# Side-chain replacements in a minibinder against dCTP deaminase

The target is an archaeal dCTP deaminase.

Target sequence: MILSDFDIKSMVSQKRLTIEPLTDDSIRENGIDFRLADEVARHKAFDESFVLDPTDENMIKGSYKLDKTLKEIVINPHEQVLLSTYESISMPDDVAGFVELRSTWARHGLSMPPTIIDAGFNGTITLEVVNNAPYKILLRPGQRFAHIILEKLNNKTGKVYNGNYNMQKGIKLPQVLGKN

Starting binder sequence: MNRAQARRVYRYSRRYLLRHFADTITRRQRRAARRARRAFERALDRQGEMSYEEVQAFALQLWLILVNN

All structures and binding outcomes are computed predictions, not laboratory measurements.

## Trial 1

Binder Tyr16, which rests on target Pro114 from helix 1, becomes His. The variant roughly matches the parent sequence (the best design so far) in predicted binding and is not kept. His16 touches target Pro113 and Pro114 and hydrogen-bonds to the latter's backbone, but binder Tyr52 loses its bond to target Met112, possibly cancelling the gain.

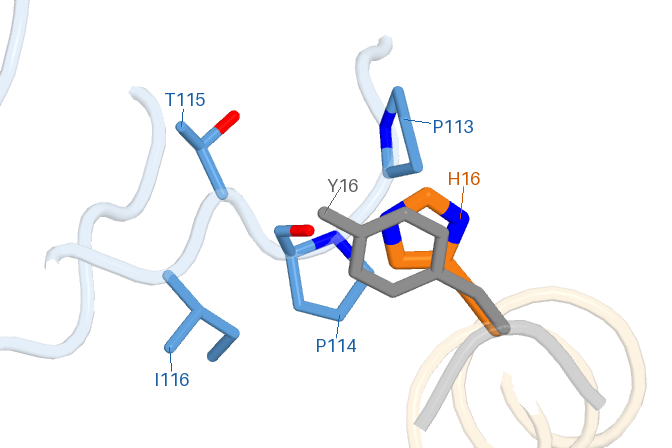
Tyr16 to His, with the old side chain gray, the new one orange, and target Pro113 through Ile116 blue. Each close-up shows one of several predicted models, with close polar atoms joined by dashes; the discussion ignores those that don't recur across predictions.

## Trial 2

Binder Tyr12, lying against target Pro113 from helix 1, becomes Val. The replacement is predicted to be about neutral for binding and is set aside. Val12 makes no lasting contact, suggesting that the tyrosine contributes little.

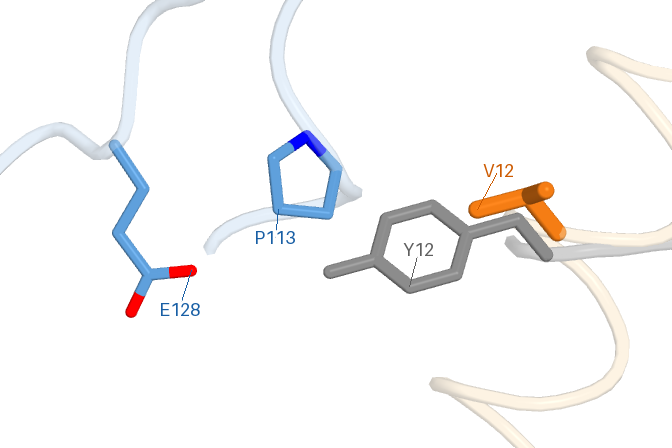
Tyr12 to Val beside target Pro113 and Glu128.

## Trial 3

The same binder residue, Tyr12, next becomes Trp. Benchmarked against the parent sequence, the variant ranks higher for predicted binding and is carried forward. Trp12 keeps the target Pro113 contact and adds Ser111, Met112 and Val130, while binder Gln56 gains a hydrogen bond to the target's Met112 backbone. The larger ring probably covers this mostly nonpolar patch better.

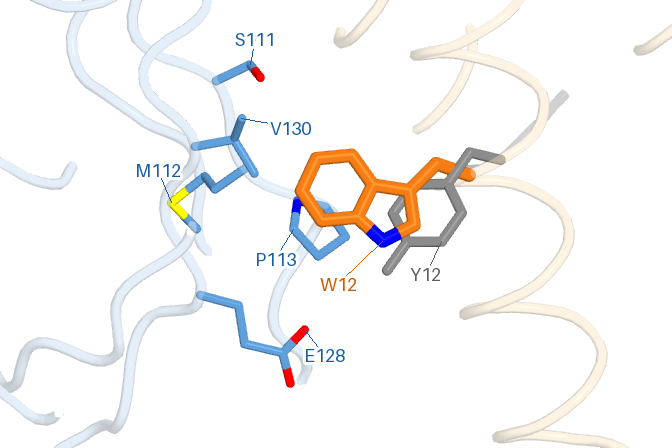
Tyr12 to Trp among target Ser111, Met112, Pro113 and Val130.

## Trial 4

Binder Tyr52 in helix 3 becomes Arg. The tyrosine contacts target Leu101, Ala106 and Ser111 and hydrogen-bonds to the Met112 backbone. Predicted binding is far weaker, and Tyr52 stays. The variant cannot be placed reliably on the target; a positive charge may be ill suited to these largely nonpolar neighbors.

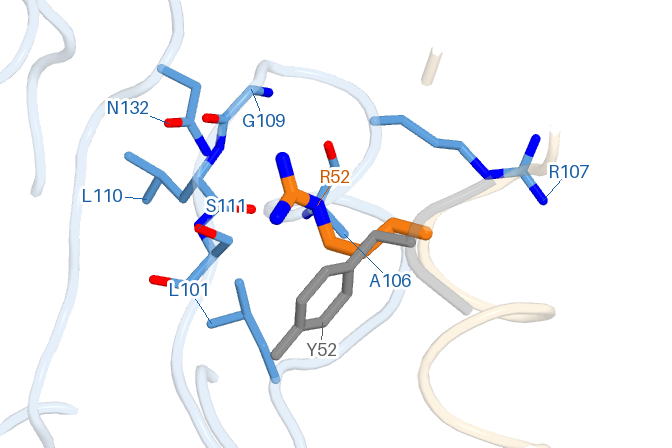
Tyr52 to Arg, overlaid on the parent's pose near target Leu101, Ala106 and Arg107.

## Trial 5

This trial pairs Tyr16 to Ala with Val67 to Glu. Binder Tyr16 now spans target Pro113 through Thr115, and Val67, in helix 3, meets target Leu153. The pair underperforms the parent sequence in predicted binding and is dropped. Glu67 still reaches Leu153, but Ala16 only grazes the prolines, and both hydrogen bonds to target Met112 disappear. Lost packing may contribute, although neither replacement is isolated.

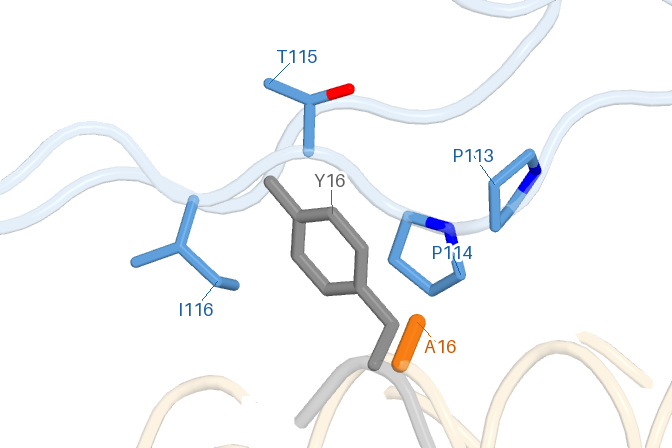
Tyr16 to Ala beside target Pro113 through Ile116.

## Trial 6

Binder helix 3 receives Glu53 to Phe and Ala59 to Pro. Glu53 touches target Ser103 and forms a salt bridge with Arg107; Ala59 brushes target Phe98. The pair is predicted to be strongly destabilizing for binding and is discarded. Phe53 finds no stable partner, and Pro59 remains peripheral. The lost salt bridge, helix strain from proline, or both could be responsible.

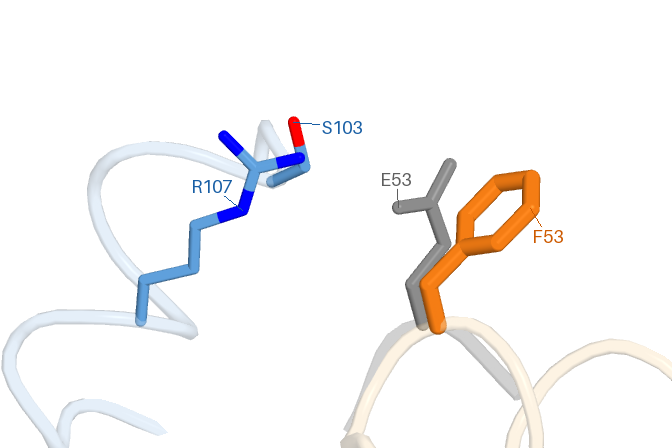
Glu53 to Phe near target Ser103 and Arg107.

## Trial 7

The binder replacements are Leu17 to Val and Leu60 to Ser. The first leucine sits against target Pro114 and Ile116, the second against target Phe98 and Ile149. The variant ranks far below the parent sequence for predicted binding, so both leucines remain. No dependable bound arrangement emerges, plausibly because shorter side chains leave two hydrophobic patches poorly covered.

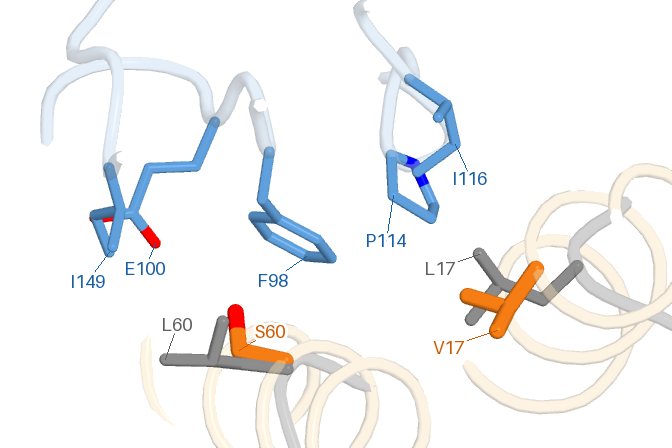
Leu17 to Val and Leu60 to Ser, overlaid on the parent's pose near target Phe98, Pro114, Ile116 and Ile149.

## Trial 8

Tyr52 to Arg returns alongside Glu53 to Thr, altering the binder residues that engage target Leu101, Ala106, Arg107 and their neighbors. Modelled binding is much weaker, and neither is retained. The binder's placement is again uncertain. Arg52 alone causes a large drop in trial 4, so the effect of Thr53 is unresolved.

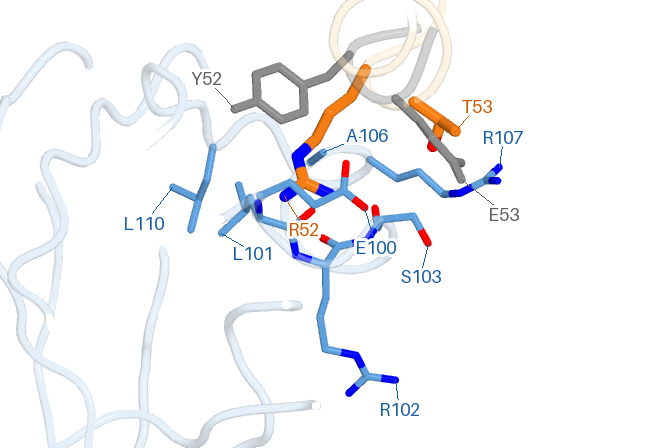
Tyr52 to Arg and Glu53 to Thr, overlaid on the parent's pose near target Leu101, Ser103, Ala106 and Arg107.

## Trial 9

Trp12 to Val accompanies Val67 to Leu. Binder Trp12 covers target Ser111 through Pro113 and Val130, while binder Val67 meets target Leu153. The variant is predicted to underperform the parent sequence, which stands. Leu67 adds target Ala96 and Glu151, but Val12 scarcely reaches Pro113. Given trials 2 and 3, losing the tryptophan is the likelier cause.

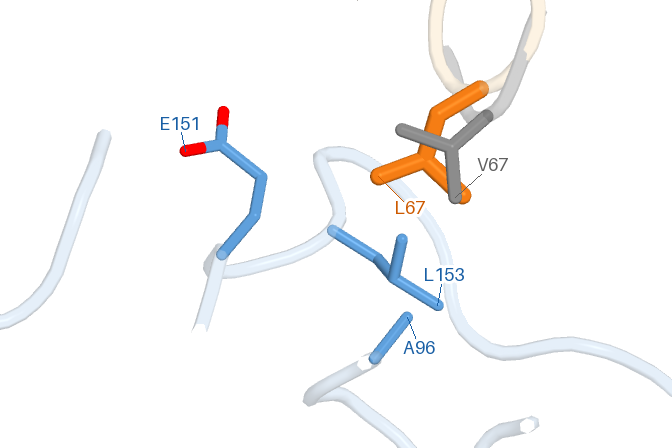
Val67 to Leu beside target Ala96, Glu151 and Leu153.

## Trial 10

Binder Gln56, hydrogen-bonded to the target's Met112 backbone from helix 3, becomes Met. The computed effect on binding is roughly neutral, and Gln56 stays. Met56 leans on target Phe98, perhaps offsetting the loss of both hydrogen bonds to Met112.

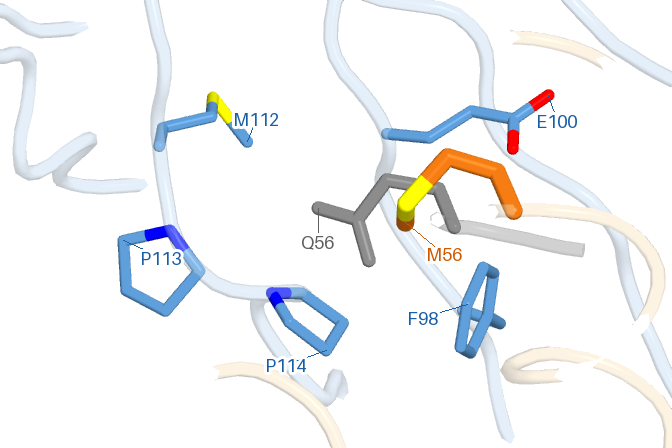
Gln56 to Met among target Phe98, Glu100 and Met112.

## Trial 11

Tyr16 to Lys is combined with Asn68 to His. Binder Tyr16 lies along target Pro113 through Thr115; Asn68, in the binder's terminal loop, hydrogen-bonds to target Glu151 and the Asn154 backbone. Against the parent sequence, the pair ranks higher for predicted binding and is carried forward.

Lys16 keeps both proline contacts, hydrogen-bonds to target Thr115 and the Pro114 backbone, and forms a salt bridge with target Glu128. His68 gives up Asn154 but retains the Glu151 bond and touches target Leu153. Lysine's hydrocarbon stem and charged tip appear to suit this mixed surface, though either replacement could supply the gain.

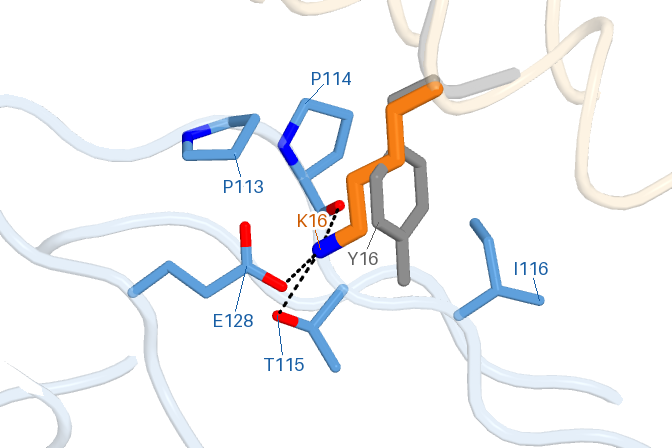
Tyr16 to Lys beside target Pro113, Pro114, Thr115 and Glu128.

## Trial 12

Binder Leu60, seated against target Phe98 and Ile149, becomes Tyr. Predicted binding is weaker, so leucine remains. Tyr60 keeps both partners and adds target Ile2, so the contacts do not explain the decline.

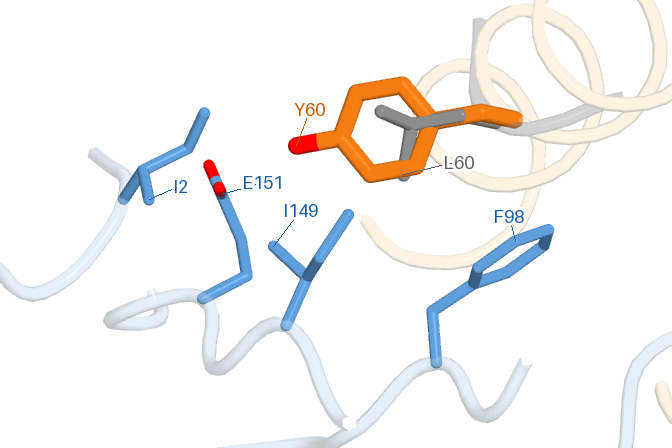
Leu60 to Tyr among target Ile2, Phe98 and Ile149.

## Trial 13

Lys16 to Asn and Leu17 to Trp alter adjacent binder residues. The lysine bonds to target Pro114, Thr115 and Glu128, and the leucine touches target Pro114 and Ile116. The variant greatly underperforms the parent sequence in predicted binding and is dropped. No reliable complex is obtained; asparagine may be too short, or tryptophan too bulky.

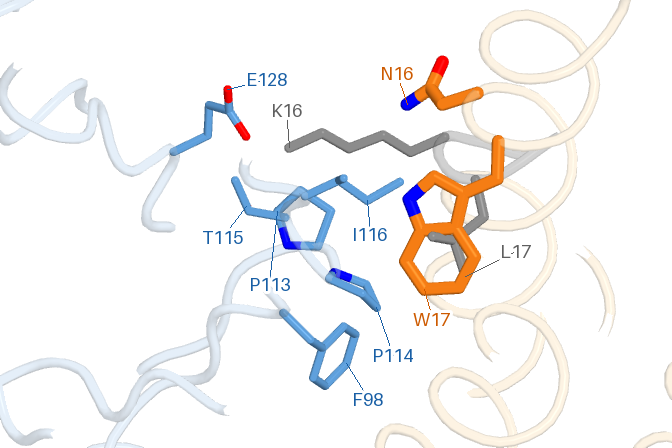
Lys16 to Asn and Leu17 to Trp near target Pro114, Ile116 and Glu128.

## Trial 14

Binder Lys16, paired with target Glu128, becomes Arg, and binder Val67, against target Leu153, becomes Ala. The combination is predicted to destabilize binding sharply and is not kept. Arg16 preserves the salt bridge but not the hydrogen bonds to target Pro114 and Thr115, and Ala67 hardly reaches Leu153. Either loss may contribute.

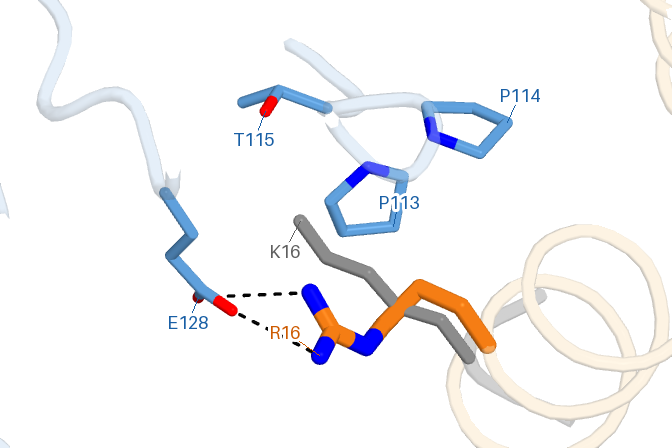
Lys16 to Arg beside target Pro113 through Thr115 and Glu128.

## Trial 15

Binder Phe21 in helix 1, which only skims target Ile116, becomes Met. The variant ranks below the parent sequence for predicted binding and is discarded. Met21 has no persistent contact, and binder Val67 and His68 both lose target Leu153. The ring may therefore support the interface indirectly.

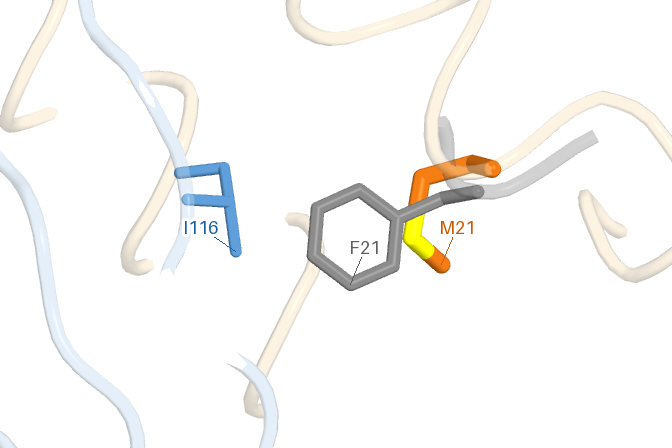
Phe21 to Met near target Ile116.

## Trial 16

Lys16 to His is paired with Trp63 to Phe. Binder Lys16 engages target Pro113 through Thr115 and Glu128; Trp63, in binder helix 3, covers target Ala96, Gly97, Phe98, Ile116 and Glu151. Predicted binding is about equivalent, leaving the parent sequence unchanged. His16 hydrogen-bonds to Glu128 and Phe63 keeps the tryptophan's partners, which may explain the tolerance.

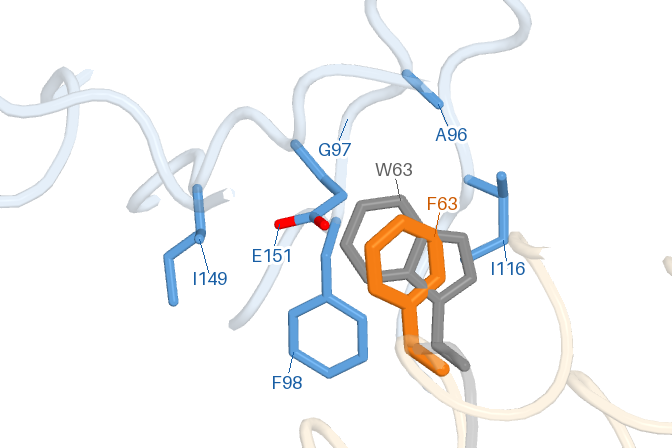
Trp63 to Phe among target Ala96, Phe98, Ile116 and Glu151.

## Trial 17

Gln56 to Met now joins Trp63 to Phe. Binder Gln56 makes only glancing contact with target Phe98, Glu100, Met112 and Pro114, while binder Trp63 occupies the patch around Phe98. The pair is predicted to outperform the parent sequence and is adopted.

Met56 settles against target Glu100 and Pro114, and Phe63 keeps every partner except Gly97. Binder Trp12 trades target Met112 for Gln80 and Glu128, and binder Tyr52 gains a hydrogen bond to the target's Leu101 backbone. Both replacements appear earlier in neutral variants, so their benefit probably depends on the surrounding sequence.

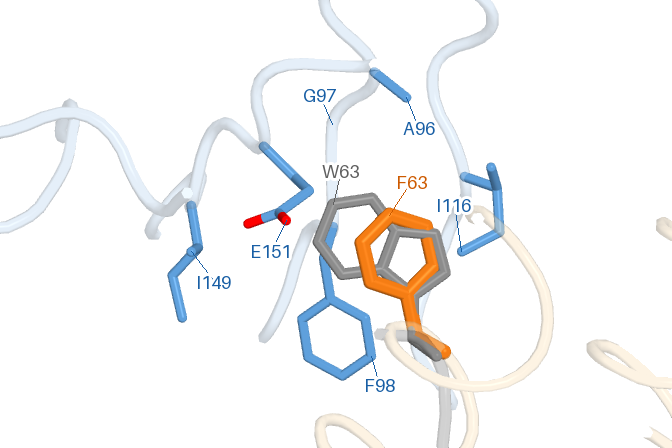
Trp63 to Phe beside target Ala96 through Phe98, Ile116 and Glu151.

## Final design and target preferences

The trial 17 variant is the best overall, ranking far above the start in predicted binding. It carries Trp12, Lys16, Met56, Phe63 and His68, and its interface is confidently modelled.

Final binder sequence: MNRAQARRVYRWSRRKLLRHFADTITRRQRRAARRARRAFERALDRQGEMSYEEVMAFALQLFLILVHN

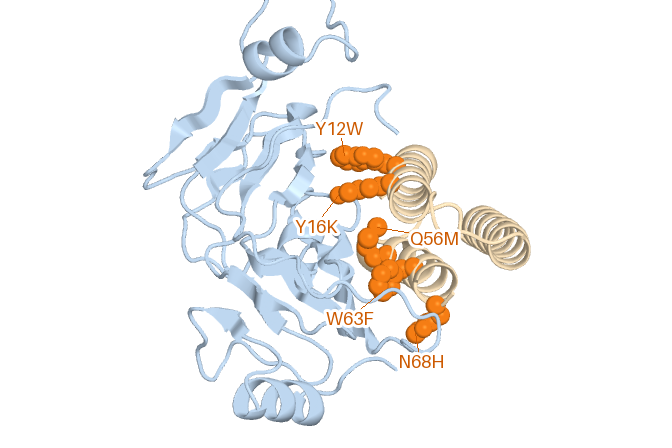
The final complex, with the target pale blue, the binder pale orange, and side chains that differ from the start as orange spheres.

On binder helix 1, the predictions favor tryptophan at 12 over target Pro113 and Val130, and a hydrogen-bond donor such as lysine at 16 that lies along the prolines and reaches target Glu128. They also favor retaining Leu17 and Phe21.

On binder helix 3, they favor Tyr52 for packing and backbone hydrogen bonds, and an acidic residue at 53 opposite target Arg107. Binder Met56, Leu60, Phe63 and Val67 supply a hydrophobic face across target Pro114, Phe98, Ile116, Ile149 and Leu153, followed by a polar residue at 68 that bonds to target Glu151.

The predictions disfavor Arg52, Tyr60 and Met21 in the binder individually. Paired replacements also argue, less directly, against proline within helix 3, removing the charge at 53, and shrinking positions 12, 17, 60 or 67.